# Design review: a nanobody against a Euryhalocaulis NUDIX hydrolase

The target was a NUDIX hydrolase from Euryhalocaulis.

Target sequence: MADADEGYLMLETVKQLWPTREKLTGPAITQAGVIPYAVKDGVAVYLLVTSRRTGRWIFPKGGCDAGESAPECAAREAREEAGVEGEVTGPAVGFYRDRKVHPMRRKLIEVAMYPLRVSEQLEDWPEKDERQRHWATLEEARKLLTTPGLFELVERAEEHILAAHEASGAGHQA

Starting nanobody, numbered sequentially along the chain: EVQLVESGGGVVQPGGSLRLSCVASRISDRPTSMAWYRQTPGNQRDWLATINVIGLTEYADSVKGRFTVSRDNAKNTVYLQMNSLRPEDTALYYCRDIVSGYWGQGTLVTVSS

This is the structural model for those sequences.
């Protein structure tokens, strides 16, 4: 099964299943997103929000302002979209790609995802009336997050989050 | 896949208290995040409170300070303690499993002088 032959079949199949070939315009737009988390009683929980258009469970994300680093952007989006503040605790755990599906024009969005330890949950925030927020365990996130690749980033982050938490002295259990 | 049964509703005077229960029956015995809502005739269901699997809670402004959500994971039960009840708290009260989106059938609370 040569790559050329397999790629040719995939192209013909995609033409039949998808709209016209003009599915991407311009380079991918890079955004920054955040995986807001807390650890309580040795269990990590993650703050999900609903998207404004479709109501899907996702994480806060958006485009960075001029002069803003990606971690700063991620922290700002956490406050604006999810009403939480905290500290970005590591480099991006990875990125995922998402697309705005419109028959004639689509943009590829690439989102770098940063872990953020939540220290404060706000009672009022800019998008409070436009989004729901929910603290989910990893198991719940697996069921709620349907965007391809997104759950795997949380899974990757949890390995490091829990290891760091245990190293910080949560070891007085039997 | 999950069945939710609310109980504990009834008639109470203003300023009184009630405790609602929501018992979940599911194939997995593992607890999930649960929320309480209420509904008056002709209106959509209003979110009141959420409690996640490890006990973190959040409240709507309208009930904050008066209502407390709690859970007993061993019994697959979530509670809503309602204090300082007012006539405008009269409604059908529902619990909801956040992950599945399923609702209970509701329990009626009436606050009347």
């Amino acid at each position: 099964m040569a790559d050329a032959d397999e790629g040719y079949l995939m192209l013909e199949t995609v033409k039949q299943l998808w709209p016209t070939r003009e599915k991407l315009t311009g380079p991918a737009i890079t955004q920054a997103g955040v995986i807001p988390y807390a650890v309580k009683d040795g269990v990590a929980v993650y703050l999900l929000v609903t998207s404004r258009r479709t109501g899907r469970w996702i994480f806060p994300k958006g485009g960075c302002d001029a002069g803003e680093s990606a971690p700063e952007c991620a922290a700002r989006e956490a406050r604006e979209e999810a009403g939480v503040e905290g500290e970005v605790t590591g480099p991006a755990v990875g990125f995922y790609r998402d697309r705005k599906v419109h028959p004639m024009r689509r943009k590829l969005i690439e989102v770098a995802m940063y872990p953020l330890r939540v220290s404060e949950q706000l009672e009022d925030w800019p998008e409070k009336d436009e989004r729901q927020r929910h603290w989910a365990t990893l198991e719940e996130a697996r069921k709620l997050l349907t965007t391809p690749g997104l759950f795997e980033l949380v899974e990757r982050a949890e390995e490091h989050i829990l290891a760091a938490h245990e190293a910080s002295g949560a070891g007085h259990q039997a | 896949e999950v069945q939710l049964v609310e109980s504990g509703g009834g008639v109470v005077q203003p300023g009184g208290s009630l405790r609602l229960s929501c018992v979940a029956s599911r194939i997995s015995d593992r607890p999930t995040s649960m929320a309480w809502y209420r509904q008056t005739p002709g209106n959509q269901r209003d979110w009141l409170a959420t409690i996640n699997v490890i006990g973190l809670t959040e409240y709507a402004d309208s009930v904050k300070g008066r209502f407390t959500v709690s859970r007993d994971n061993a019994k697959n039960t979530v509670y809503l303690q309602m204090n300082s009840l007012r006539p405008e708290d009269t409604a059908l009260y529902y619990c909801r499993d956040i992950v599945s989106g399923y609702w209970g059938q509701g329990t009626l609370v009436t606050v009347s002088s």

All structures and binding effects described here were predicted by computation, and none was tested in an experiment.

## 1. V99R

Val99, in the binder's CDR3, rested against target Glu140 and Lys143 and was replaced with arginine. The predicted consequence for complex formation was a large loss. The variant could not be placed reliably on the target, and the starting design remained the current lead. A long, positive side chain may have fitted poorly beside target Lys143, despite the acidic residues nearby.

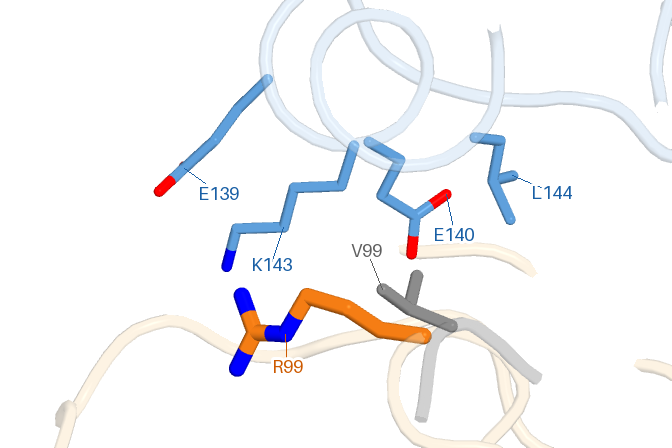
V99R overlaid on the earlier design's pose, with the old side chain gray, the new one orange and target Glu139, Glu140, Lys143 and Leu144 blue. Here and below, any dashes link polar atoms that lie close in one sampled model; the discussion ignores those that don't recur across predictions.

## 2. R30G, T32A and I54Y

In CDR1, Arg30 formed a salt bridge with target Glu139, and Thr32 grazed Glu140. In CDR2, Ile54 lay against target Lys40, Val43 and Val45, with a backbone hydrogen bond to Lys40. With all three mutated, the modelled interaction suffered badly, and the variant was dropped. No dependable binding geometry emerged. Removing the salt bridge or introducing a bulky tyrosine could have contributed, but the effects could not be separated.

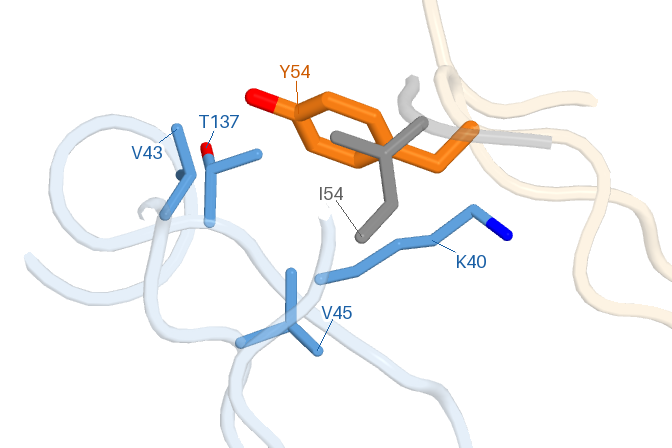
I54Y with target Lys40, Val43, Val45 and Thr137.

## 3. I54L

Binder Ile54, on the patch formed by target Lys40, Val43 and Val45, became its isomer leucine. Relative to the current lead, I54L strengthened the predicted association and was carried forward. Leucine kept the same neighbours and backbone hydrogen bond, while framework Asp61 no longer sat close to the like-charged target Glu123. Moving the side-chain branch outward may have improved the fit, although the local contacts did not explain the gain.

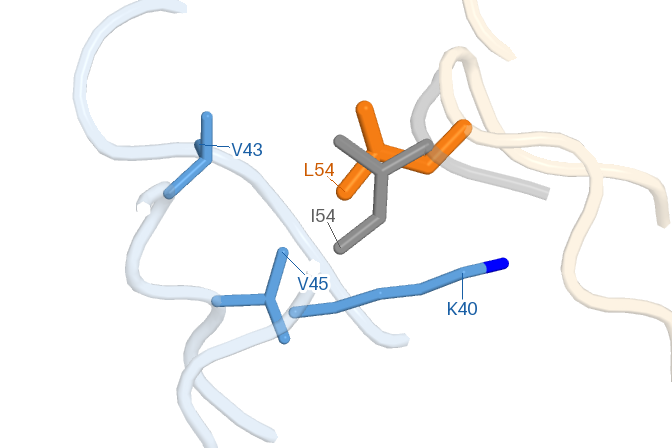
I54L with target Lys40, Val43 and Val45.

## 4. V99H

Histidine replaced binder Val99, which touched Glu140 and Lys143 on a target helix. This variant was predicted to be a much weaker binder than the current lead, and valine was retained. Its position on the target was too uncertain to assign contacts. Together with V99R, the result suggested that this site suited a compact, nonpolar side chain better than a larger, polar one.

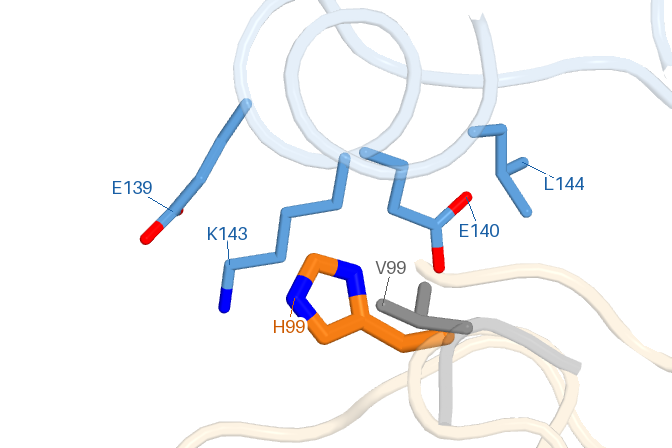
V99H overlaid on the earlier pose, with target Glu139, Glu140, Lys143 and Leu144.

## 5. L54E

Binder Leu54, in contact with target Lys40, Val43 and Val45, became glutamate. The complex was expected to be far looser than with the current lead, so leucine stayed. Modelling gave no trustworthy arrangement of the two proteins. Although glutamate could in principle pair with target Lys40, the cost of placing a charge against the valines probably outweighed that attraction.

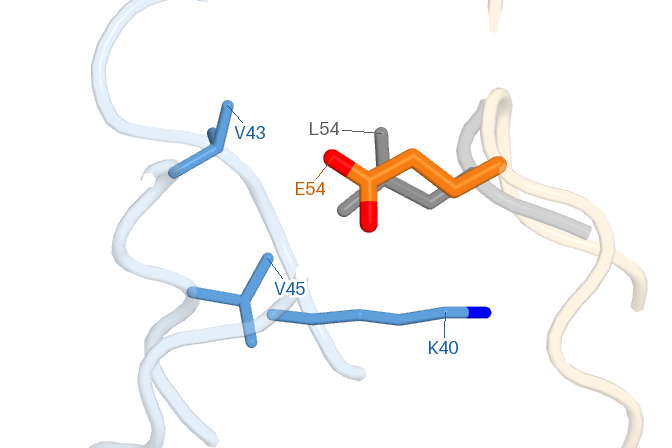
L54E overlaid on the earlier pose, with target Lys40, Val43 and Val45.

## 6. L56P

Leu56 in CDR2, which leaned on target Lys40 and Trp135, was changed to proline. The mutation brought a large loss in predicted complex formation and was discarded. No convincing bound structure was found. Proline restricts the backbone and lacks an amide hydrogen, so it may have distorted CDR2 as well as giving up leucine's reach.

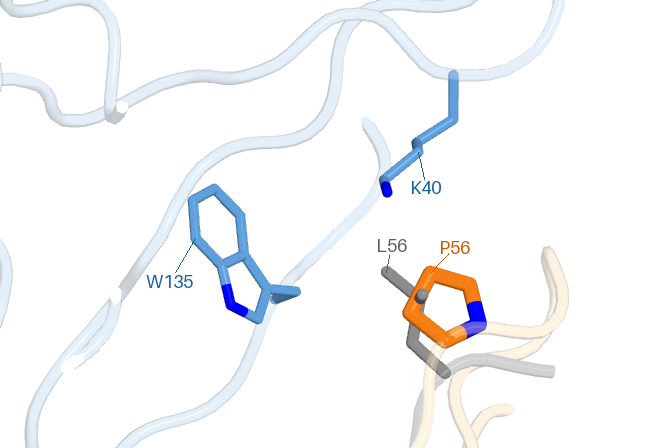
L56P with target Lys40 and Trp135.

## 7. P31G, L54F and G55D

Of these binder positions, only Leu54 touched the target consistently, at Lys40, Val43 and Val45; Pro31 in CDR1 and Gly55 in CDR2 had no lasting partner. The computed interaction suffered severely, leaving the current lead in place. The variant had no well-defined placement. Phenylalanine may have been too large, or the other mutations may have altered loop shape, but none could be singled out.

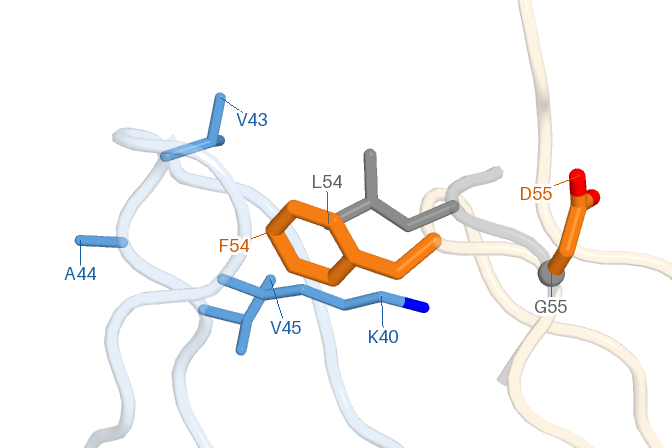
L54F and G55D overlaid on the earlier pose, with target Lys40, Val43, Ala44 and Val45.

## 8. L56M

Methionine replaced binder Leu56 beside target Lys40 and Trp135. L56M greatly strengthened the modelled association, and it joined I54L in the current lead. Met56 kept both partners and also reached target Val45, although binder Leu54 lost its backbone hydrogen bond to Lys40. Fuller nonpolar coverage of the target strands carrying Val45 and Trp135 probably more than repaid that loss.

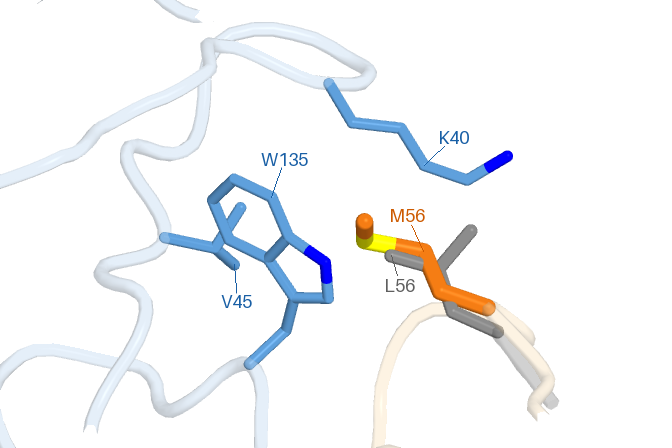
L56M with target Lys40, Val45 and Trp135.

## 9. S33K

In the current lead, Ser33 of CDR1 hydrogen-bonded to target His134 and Glu140 and also made a backbone hydrogen bond to Glu140. With lysine there, the variant was predicted to be a far weaker binder and was set aside. No reliable complex was obtained. Lysine's charge complemented target Glu140, but its chain was probably too long for a site where serine bonded at close range.

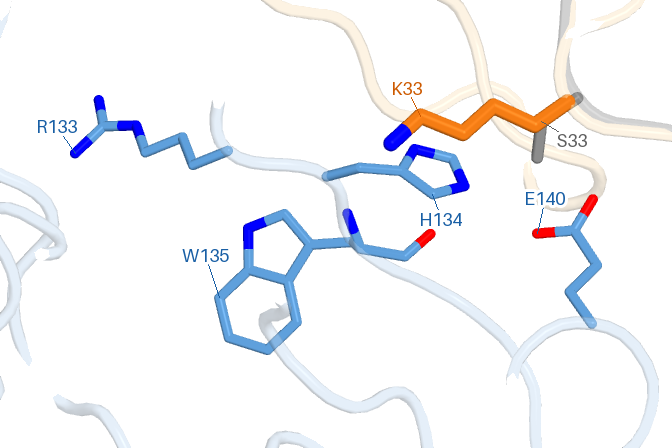
S33K overlaid on the earlier pose, with target Arg133, His134, Trp135 and Glu140.

## 10. S33T

Binder Ser33, the hydrogen-bond partner of target His134 and Glu140, became threonine, which kept the hydroxyl and added a methyl group. The predicted complex was much looser than with the current lead, so serine stayed.

Thr33 preserved the bonds to target Glu140 but touched His134 without hydrogen-bonding to it. Binder Ile98 also lost contact with His134, while Leu54 regained its backbone bond to target Lys40. The extra methyl group apparently disturbed the fit around the histidine, suggesting very little spare room.

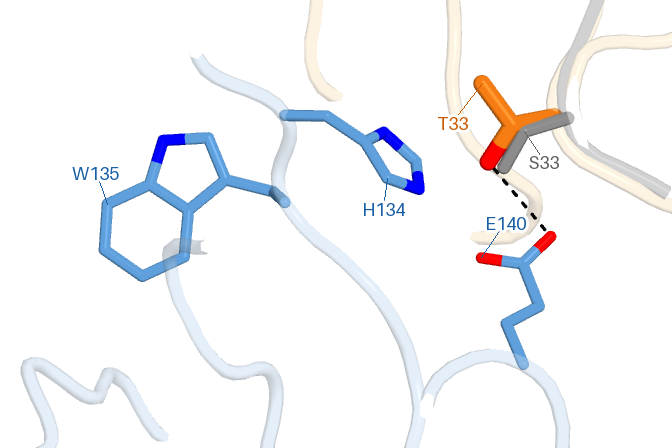
S33T with target His134, Trp135 and Glu140.

## 11. V53I, E58N and I98L

In CDR2, Val53 only brushed target Thr137 and Glu140, while Glu58 lay against target Arg133 in a salt bridge. Ile98 in CDR3 touched target His134. Together the mutations produced a gain in predicted complex formation, and all three entered the current lead.

Ile53 settled against target Glu140 and made a backbone hydrogen bond to it. Asn58 stayed against target Arg133, exchanging the salt bridge for hydrogen bonds to Gln121 and Arg133, and Leu98 reached target Trp57 as well as His134. Elsewhere, binder Thr32 and Ser33 packed against target Glu140 and His134 respectively, and framework Tyr37 gained a hydrogen bond to target Gln132. Binder Arg30 lost its salt bridge to Glu139, and Leu54 left target Lys40 and Val45. A closer fit along the target strand bearing His134 may have outweighed these losses, but no single mutation could be credited.

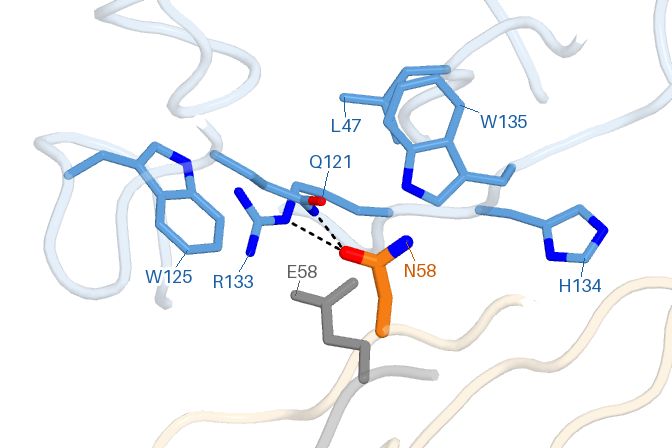
E58N with target Leu47, Gln121, Trp125, Arg133, His134 and Trp135.

## 12. L54P

Binder Leu54, by now resting on target Val43 and Thr137, was replaced with proline. The predicted interaction suffered heavily, and the mutation was not kept. The model could not settle on a binding mode. Nonpolar character alone seemed insufficient here: proline probably lacked the reach of leucine or forced an unsuitable bend in CDR2.

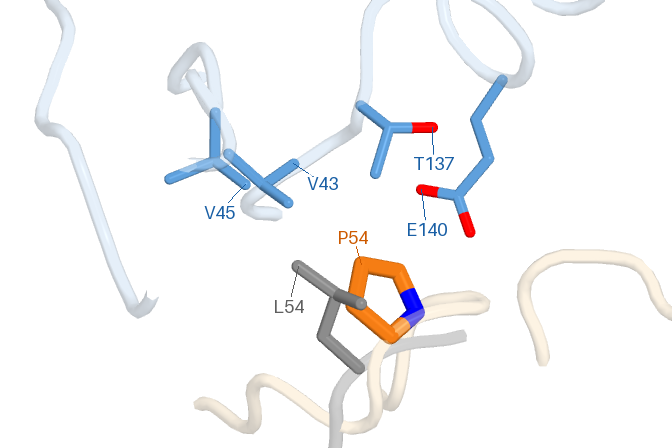
L54P with target Val43, Val45, Thr137 and Glu140.

## 13. N52I

Asn52 in CDR2 lay against target Trp135 and hydrogen-bonded to its backbone. Relative to the current lead, N52I sharply weakened the computed association, so asparagine was retained. The new contacts could not be determined with confidence. Isoleucine's side chain cannot hydrogen-bond, and it may have left a backbone group on the target strand without a partner.

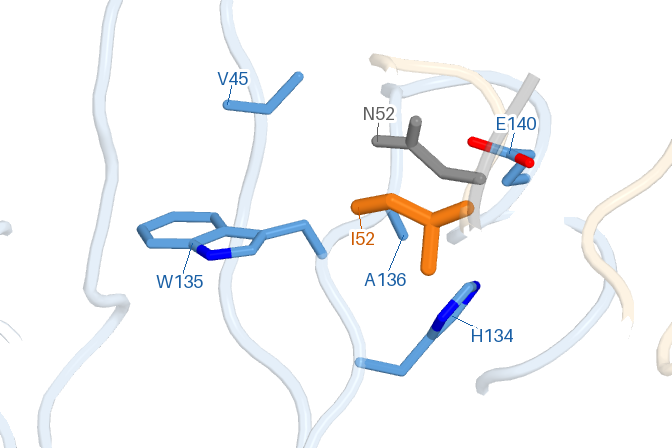
N52I overlaid on the earlier pose, with target Val45, His134, Trp135, Ala136 and Glu140.

## 14. T50V

Thr50 in CDR2 touched target His134 and hydrogen-bonded both to it and to the backbone of Arg133. Valine preserved the shape while swapping the hydroxyl for a methyl group. The variant was predicted to be a weaker binder than the current lead and was not adopted.

Val50 still touched His134, but the hydrogen bonds were gone. Binder Thr32 and Ser33 lost their packing against target Glu140 and His134, and Tyr37 its bond to target Gln132. In exchange, binder Arg30, Ile53 and Leu54 picked up target Glu139, Thr137 and Lys40 respectively. The hydroxyl therefore seemed to help align the nanobody along the target strand.

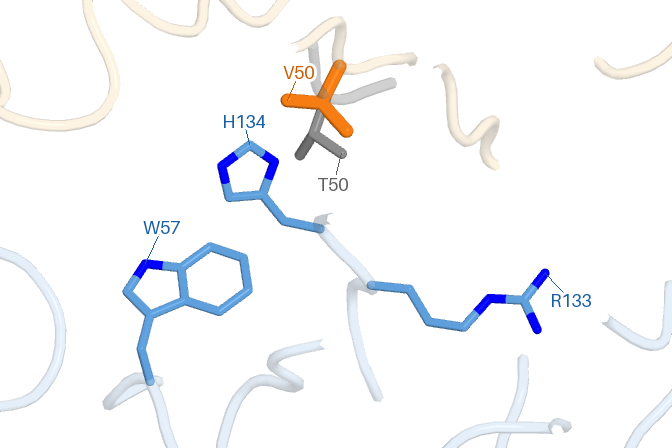
T50V with target Trp57, Arg133 and His134.

## 15. M56I

Isoleucine replaced binder Met56, which contacted target Lys40, Val45 and Trp135. The complex was expected to be about as tight as with the current lead, which kept its methionine. Ile56 touched the same residues, including the Val45 that leucine had missed. Covering this patch appeared to matter more than methionine's sulfur or flexibility.

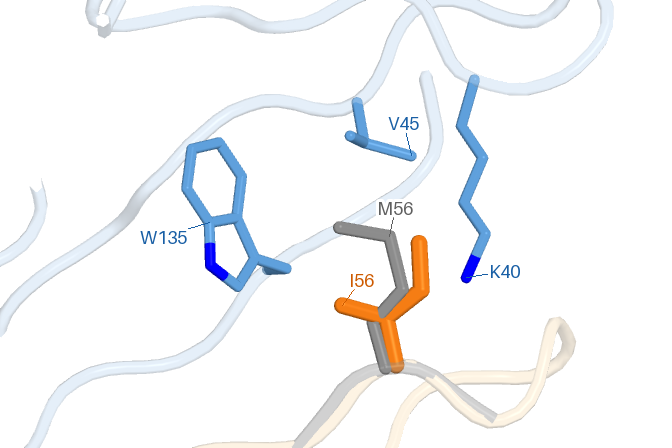
M56I with target Lys40, Val45 and Trp135.

## 16. D29N, L54I and L98K

Asp29 in CDR1 made only glancing contact with target Lys143. Binder Leu54 touched target Val43 and Thr137, and binder Leu98 lay against target Trp57 and His134. Mutating them together caused a large loss in modelled complex formation, and none of the changes was kept. No credible bound orientation emerged. Lysine may have been costly to bury against the aromatic rings, and L54I reversed an earlier gain, but the individual contributions were unresolved.

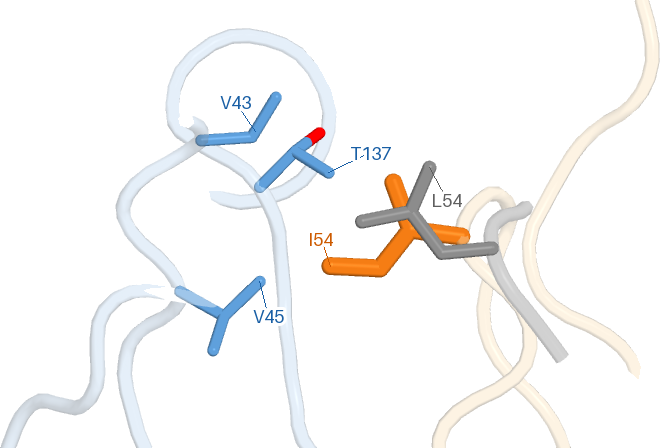
L54I overlaid on the earlier pose, with target Val43, Val45 and Thr137.

## 17. M56F, L98K and V99R

Binder Met56 covered target Lys40, Val45 and Trp135. In CDR3, Leu98 met target Trp57 and His134, and Val99 met target Lys143 and Leu144. The predicted interaction suffered greatly in the triple variant, and the current lead stood. Its placement on the target was again uncertain. V99R had been damaging alone in the starting design and might have sufficed here, although the added bulk at position 56 or charge at 98 could also have contributed.

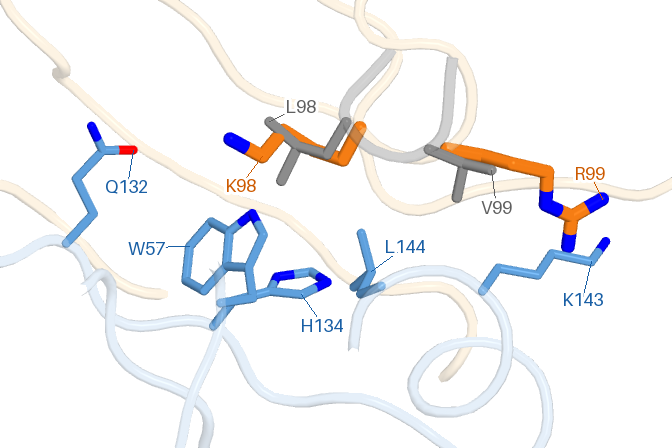
L98K and V99R overlaid on the earlier pose, with target Trp57, Gln132, His134, Lys143 and Leu144.

## Final design and target preferences

The best design was variant 11, which carried V53I, I54L, L56M, E58N and I98L. It was predicted to bind far better than the starting nanobody, and its interface was modelled with confidence.

Final sequence: EVQLVESGGGVVQPGGSLRLSCVASRISDRPTSMAWYRQTPGNQRDWLATINILGMTNYADSVKGRFTVSRDNAKNTVYLQMNSLRPEDTALYYCRDLVSGYWGQGTLVTVSS

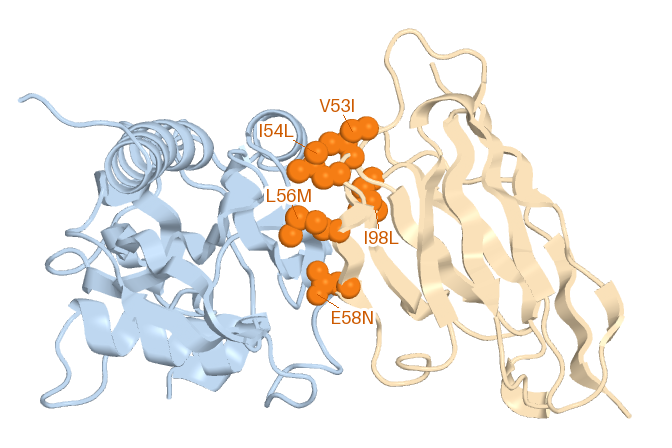
The whole final complex, with the target pale blue, the binder pale orange and the side chains that differ from the start as orange spheres.

The predictions favored small polar binder residues along the target strand from Gln132 to Trp135. Ser33 linked target His134 and Glu140, while Thr50 and Asn52 bonded to the strand's backbone. Asn58 added bonds to target Gln121 and Arg133, though it was introduced only in combination. In the framework, Tyr37 and Trp47 met target Gln132, and Asp61 and Lys64 formed salt bridges with target Lys128 and Glu123; these positions were never varied.

Around that polar centre, the models favored medium-sized nonpolar side chains: leucine at binder position 54 beside target Val43, methionine or isoleucine at 56 across target Lys40, Val45 and Trp135, and valine at 99 against the target helix. Ile53 beside target Glu140 and Leu98 against target Trp57 and His134 fitted the same pattern, without being tested separately.

The predictions argued against enlarging binder Ser33, removing the hydrogen-bonding groups at 50 or 52, putting proline at 54 or 56, or placing a larger polar residue at 99. They also disfavored the charges tried at 33, 54 and 99, even though each site had an oppositely charged target residue nearby.